Editing a minibinder against a Halobacteria peroxiredoxin family protein

The target was a peroxiredoxin family protein from Halobacteria.

Target sequence: MDKIGIIVSNENPKSLAMAMNLGHTALASNIEVITYFTFDGLTHLMEGEKDLSAIEPLLDAGMPNPYDLLDQFVADGSDLVSTVACTTTLDMLEWEQEAMDDSVTTKFAGAATFLNEVDDADQVFTF

Starting binder sequence: MEELTEKVRKELEKNPYKLVAFPGVQSEEELRKRVKAMFELYVDVTGSEEAALQIMEFELNLN

Backbone model:
Amino acid sequence: MDKIGIIVSNENPKSLAMAMNLGHTALASNIEVITYFTFDGLTHLMEGEKDLSAIEPLLDAGMPNPYDLLDQFVADGSDLVSTVACTTTLDMLEWEQEAMDDSVTTKFAGAATFLNEVDDADQVFTF
Amino acid sequence: MEELTEKVRKELEKNPYKLVAFPGVQSEEELRKRVKAMFELYVDVTGSEEAALQIMEFELNLN
């Protein structure tokens, strides 16, 4: 297995936690991971503090903070990792690209570019 | 859950860094707690116990 795609389309930090568990596991196996943040999922890439209240039981169980995992995913991923902010959603919401945290956002692209990049992916997951 | 916990245990014995949800697990009780929490997370996100298990098994089978 050489490549997977991950779509994160909602604001729930639980969705990011699941995406980061999958993405990091694939990265540890030297699998290319293209992660596409669209619709409400774009909020995970925004600058600023995140509300962790929904995942406190996961943190209490000893699972890592998904936003720390996102930082590590981009920092450690090199050429294998892409975290893509959806330009169509940015345009629809009238948000500026500068609102995205550039430490966790590796690329800006629309759905057509994403689909072309994952055309040869072994699997695509949506969260 | 016992089958899933056994699979996680075996994968952590092979490579303790493969599964980022399980850093520093030091006891069987902690392992069971985290496996349950991860499964409940995946059910909550997908809306399906079947989908949650399929994705967890996919992660466990990556090489």

All structures and binding effects here were computed, not measured, and may be mistaken.

The first variant was Asp44→Glu + Phe58→Lys. Asp44, in the binder's second helix, formed a salt bridge with target Lys14, while Phe58, in the third helix, lay against target Met1, Leu22, Gln123 and Phe125. The predicted effect was strongly negative, and no reliable bound arrangement emerged. Putting a charge into a mostly hydrophobic patch was a plausible cause, though the longer acid at 44 could have contributed.

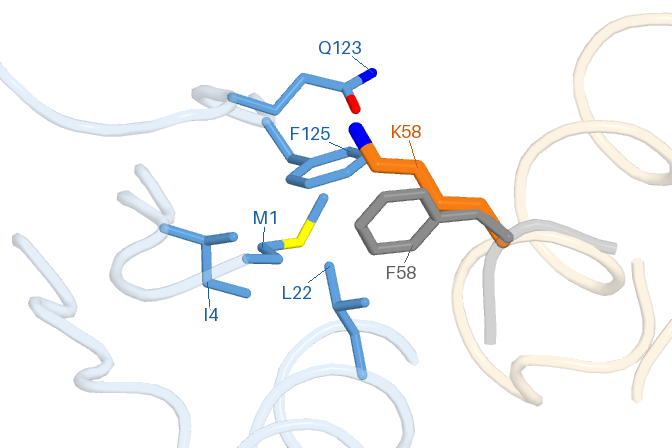
Phe58→Lys laid onto the parent's pose near target Met1, Leu22 and Phe125, with the old side chain gray, the new one orange and target residues blue. These views use one predicted model apiece and draw its polar contacts as dashes; some don't hold up in repeat predictions, and the text doesn't count them.

Next came Glu59→Tyr + Leu62→Phe. Glu59, in the third helix, touched target Leu22, and Leu62, in the tail, rested on target Thr25, Ala26 and Ile31. Predicted affinity was much lower. The binder could not be placed with confidence, perhaps because one or both rings were too bulky to lie along this target helix.

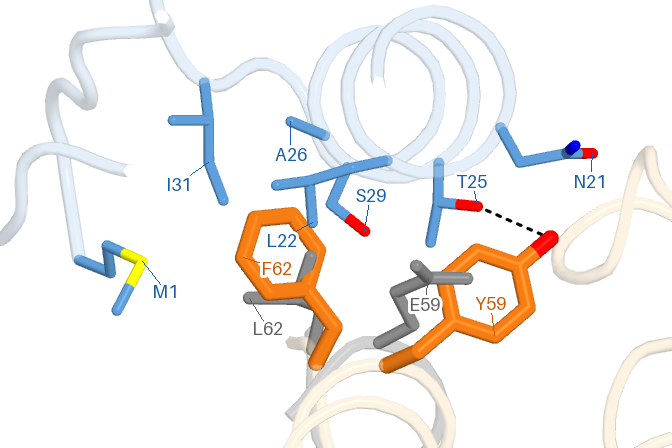
Glu59→Tyr + Leu62→Phe beside target Leu22, Thr25, Ala26 and Ile31.

Met38→Asn changed a second-helix residue that only grazed target Asn21 and Met63. The predicted effect was positive, and this became the parent sequence. Asn38 hydrogen-bonded to target Asn21 and packed against Met63, suggesting that a short amide suited this partly polar spot better than a flexible hydrophobic chain. Elsewhere, binder Ile55 reached target Phe127 and binder Glu59 bonded to the backbone of target Leu22, while binder Lys33 left target Ala61.

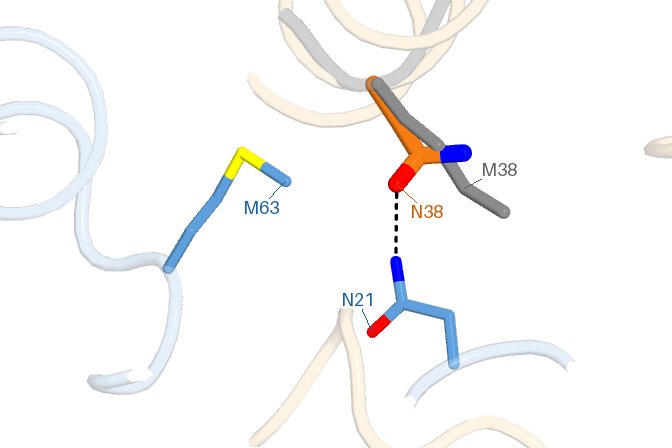
Met38→Asn with target Asn21 and Met63.

In Glu59→Met + Leu60→Ile, both edits fell in the third helix. Besides its hydrogen bond, Glu59 packed against target Leu22 and Thr25; Leu60 had no lasting target contact. This variant had lower predicted affinity. Met59 touched target Asn21, Leu22 and Thr25 but made no hydrogen bond, and Ile60 stayed off the interface. The missing bond may have mattered, as may isoleucine's weaker preference for helices.

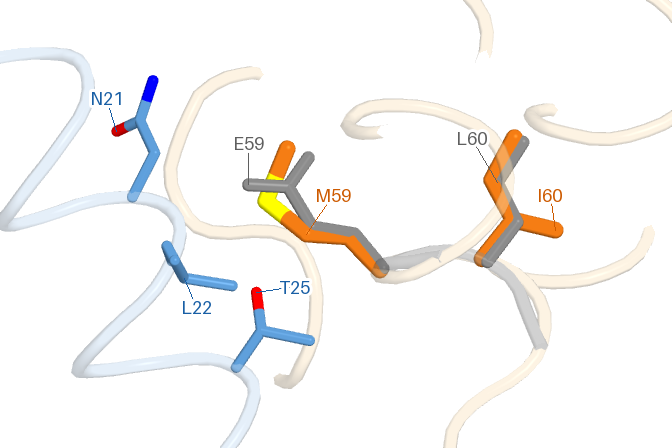
Glu59→Met + Leu60→Ile with target Asn21, Leu22 and Thr25.

Arg34→Phe replaced a second-helix residue lying against Gly62 in a target loop. The effect on predicted binding was large and negative. Phe34 still touched Gly62, but binder Lys18 and Glu59 lost their contacts with target Thr25, including a backbone hydrogen bond from Lys18. A rigid ring probably suited the loop's polar backbone poorly and may have shifted the binder.

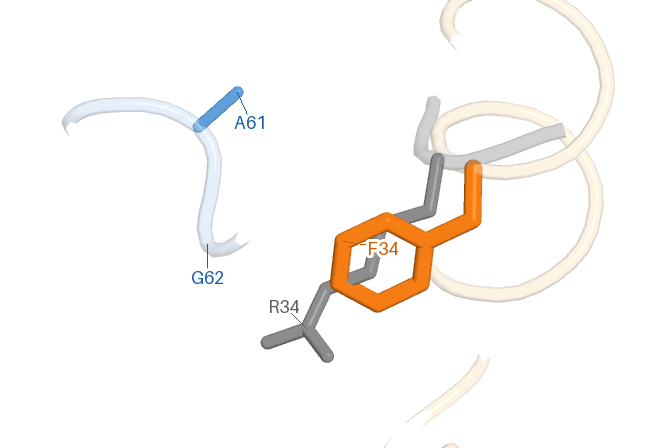
Arg34→Phe beside target Ala61 and Gly62.

Gln26→Lys + Asn38→Ala altered a binder loop residue with no regular target contact, along with the asparagine that engaged target Asn21 and Met63. Predicted affinity came out lower. Lys26 found no partner, and Ala38 merely brushed Met63. Binder Glu59 also left target Thr25, and binder Asn63 lost a backbone hydrogen bond to target Ser29. Losing the amide at 38 seemed the likelier cause, although the pair did not isolate it.

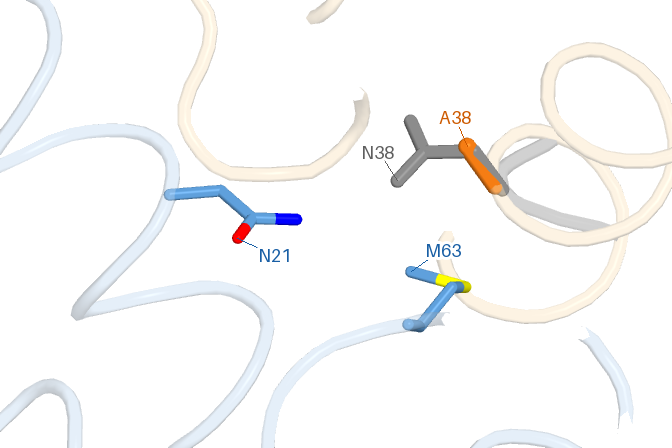
Asn38→Ala with target Asn21 and Met63.

The next variant was Ala21→Glu + Glu59→Gln. Ala21, in a binder loop, skimmed target Asn21, Met63 and Pro64, while Glu59 touched target Leu22 and Thr25 and bonded to the Leu22 backbone. Predicted affinity was higher, and both edits entered the parent sequence. Glu21 packed against target Asn21. Gln59 kept the packing and now hydrogen-bonded to target Thr25 and the Asn21 backbone. An amide can both donate and accept hydrogen bonds, which plausibly suited this site, but either edit could have supplied the gain.

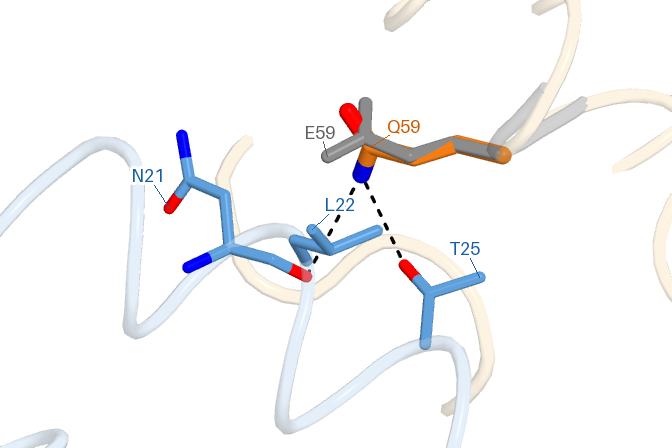
Glu59→Gln with target Asn21, Leu22 and Thr25.

Ile55→Phe + Gln59→Trp put two aromatics on the third helix. Ile55 had sat against target Met18, Phe125 and Phe127, and Gln59 had bonded to target Asn21 and Thr25. The predicted effect was sharply negative. With no trustworthy model of the complex, the reason was uncertain, but tryptophan could not have reproduced the amide's bonding and may have crowded the target helix.

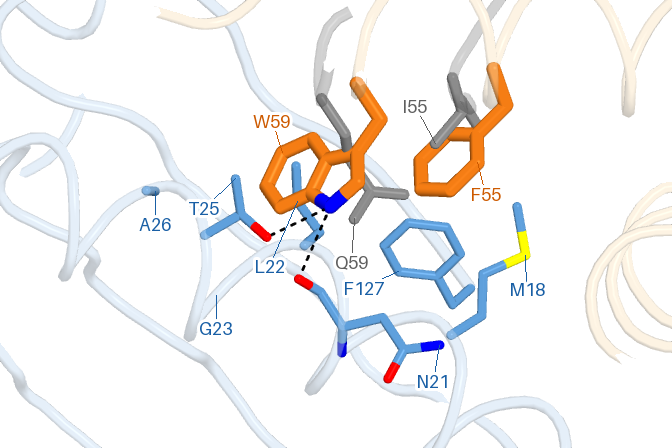
Ile55→Phe + Gln59→Trp near target Met18, Asn21, Leu22, Thr25 and Phe127.

Val20→Asn + Phe58→Trp changed a loop valine touching target His24 and Leu69, and the ring lying on target Met1, Leu22 and Phe125. Relative to the parent sequence, predicted affinity was lower. Asn20 hydrogen-bonded to His24 but lost Leu69. Trp58 kept the ring's contacts, reached target Ile4 and bonded to target Gln123. Binder Tyr42 and Ile55 gained target Leu22, though Ile55 left Phe127. The added contacts apparently did not repay the lost hydrophobic packing at 20 or the cost of fitting a larger ring.

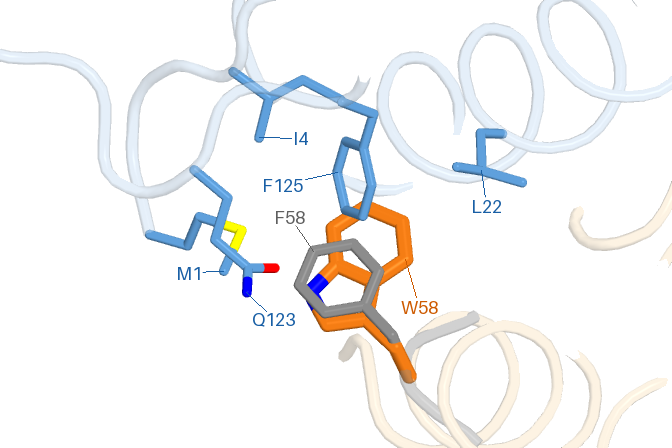
Phe58→Trp among target Met1, Ile4, Leu22, Gln123 and Phe125.

Arg34→Met + Phe58→Val edited that same ring together with the arginine, which by then hydrogen-bonded to the backbone of target Ala61 as well as touching Gly62. Predicted affinity was far lower, and the binder's position was left unresolved. Methionine could not have donated that hydrogen bond, and valine was probably too small to cover the hydrophobic patch; either might have been enough.

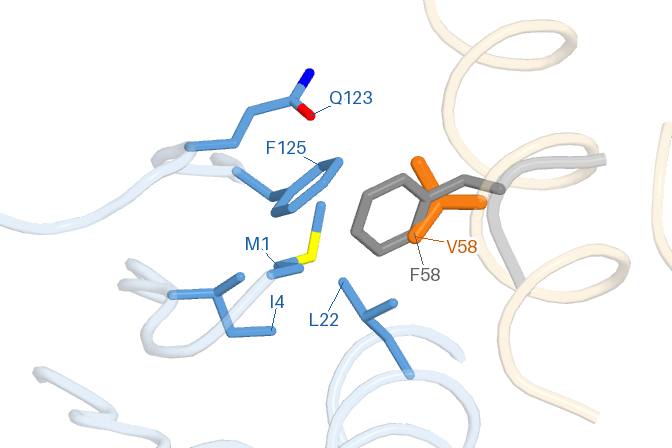
Phe58→Val with target Met1, Leu22, Gln123 and Phe125.

In Glu21→Pro + Ile55→Phe, the glutamate had touched target Asn21, and the isoleucine target Met18, Phe125 and Phe127. The pair had a negative predicted effect. Both new residues kept those partners, with Pro21 adding target Met63 and Pro64 and Phe55 adding target Leu22. However, binder Pro23, Val45 and Gln59 lost their packing against target Pro64, Phe127 and Thr25, respectively. The local gains may have come at the expense of the surrounding fit.

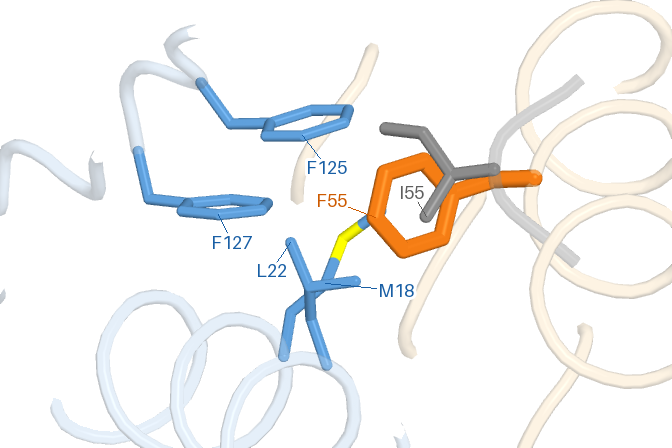
Ile55→Phe with target Met18, Leu22, Phe125 and Phe127.

Tyr17→Val + Val20→Tyr exchanged two binder loop residues. Tyr17 had only slight contact with target Ala28, whereas Val20 rested on target His24 and Leu69. A strongly negative effect was predicted. Val17 remained marginal, and Tyr20 lost both of the valine's partners, only grazing target Thr25. The site probably had no room for a large ring, though a cost from the edit at 17 could not be excluded.

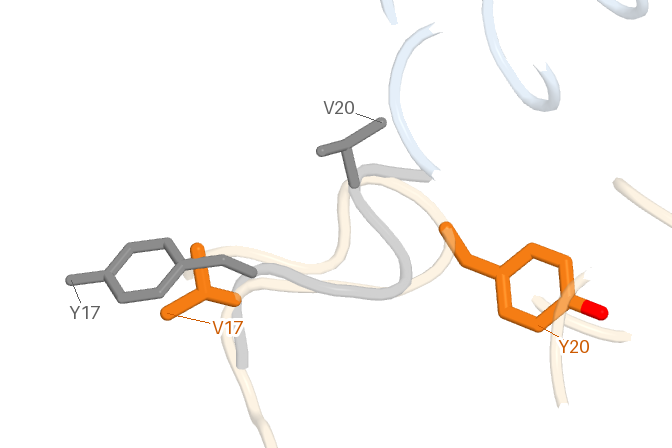
Tyr17→Val + Val20→Tyr, with the parent binder laid onto the variant's pose.

Leu62→Thr was a single edit to the tail residue covering target Thr25, Ala26 and Ile31. It left predicted affinity much lower. Thr62 made no consistent contact with the target, suggesting that this patch needed leucine's reach and hydrophobic surface.

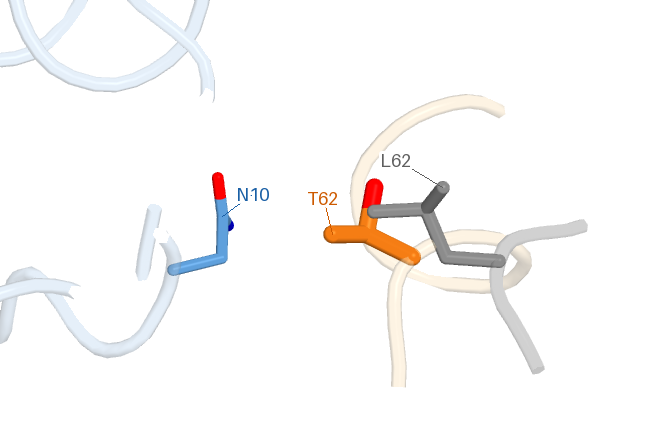
Leu62→Thr with target Asn10, the parent binder laid onto the variant's pose.

Pro23→Lys + Ser27→Thr changed two binder loop positions, of which Pro23 touched target Pro64 and Ser27 had no stable partner on the target. The predicted effect was positive, and both were carried into the parent sequence. Neither new residue held a target contact. Binder Arg34 gained a hydrogen bond to the backbone of target Gly62, while binder Ile55 lost target Phe127. Removing proline may have let the loop settle differently, but the contacts did not clearly explain the result.

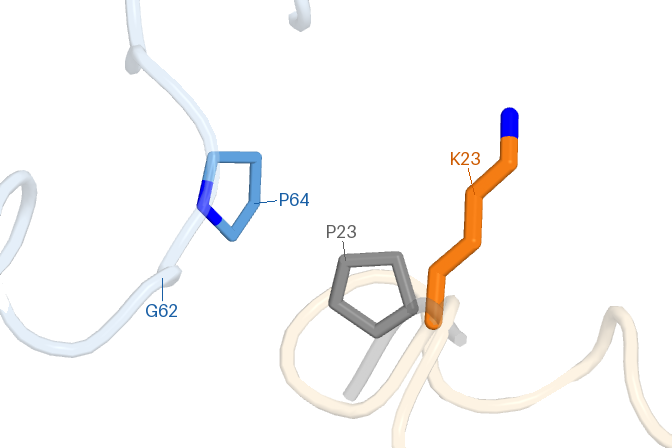
Pro23→Lys with target Gly62 and Pro64.

Glu21→Ala + Asn38→Ser shortened two binder residues that met target Asn21, the first by packing and the second by a hydrogen bond. Predicted affinity was far lower than the parent's. Ala21 only skimmed the target, and Ser38 kept just a faint contact with target Met63. Hydrogen bonds from binder Tyr42 to target Asn21 and from binder Arg34 to target Ala61 also vanished. The short side chains probably could not support the polar network around Asn21.

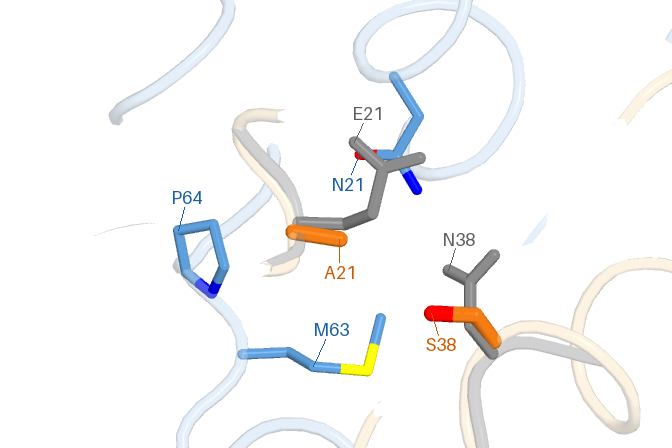
Glu21→Ala + Asn38→Ser with target Asn21, Met63 and Pro64.

Glu21→Pro, on its own, replaced the loop glutamate lying against target Asn21. Its predicted effect was strongly negative. Pro21 still touched Asn21, binder Val20 and Arg34 gained target Asn21 and Met63, respectively, and binder Ile55 lost target Phe125. These changes hardly explained so large a drop; proline's backbone restriction or the lost charge may have been responsible.

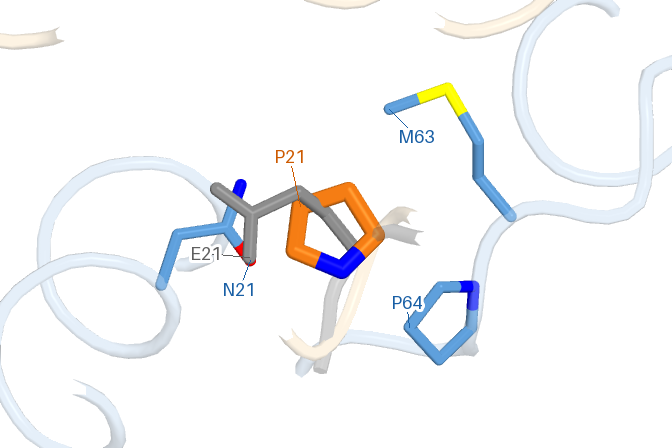
Glu21→Pro with target Asn21, Met63 and Pro64.

The best design overall carried Ala21→Glu + Pro23→Lys + Ser27→Thr + Met38→Asn + Glu59→Gln. Its predicted affinity was much higher than that of the starting binder, and its interface was modelled with confidence.

Final binder sequence: MEELTEKVRKELEKNPYKLVEFKGVQTEEELRKRVKANFELYVDVTGSEEAALQIMEFQLNLN

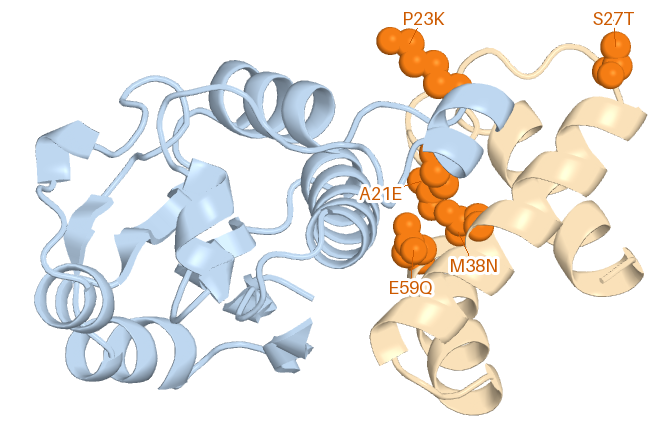
The final complex, with the target pale blue, the binder pale orange and side chains that differ from the start as orange spheres.

For this target, the predictions favored polar side chains facing target Asn21 and Thr25, surrounded by closely fitted hydrophobic ones. Binder Asn38 was the clearest case, since it helped as a single edit. Glu21 and Gln59 helped as a pair, as did Lys23 and Thr27 without contacting the target. Arginine was preferred at binder position 34, where it could bond to the target's loop backbone. Binder Leu41, Tyr42, Asp44, Val45 and Thr46 covered the region around target Lys14 and Met18 in both the starting and final designs, but were largely untested.

The favored hydrophobic residues on the binder were a compact Val20 against target His24 and Leu69, Ile55 against Met18 and Phe125, an aromatic Phe58 against Met1, Leu22 and Phe125, and Leu62 against Thr25, Ala26 and Ile31. Single edits argued for avoiding proline at binder position 21, phenylalanine at 34 and threonine at 62. Paired edits argued, less directly, against aromatics at 20, 55, 59 and 62, shorter residues at 38, and a charge or a change of size at 58. Extra contacts at an edited residue did not by themselves mean higher predicted affinity, especially when its neighbors lost theirs.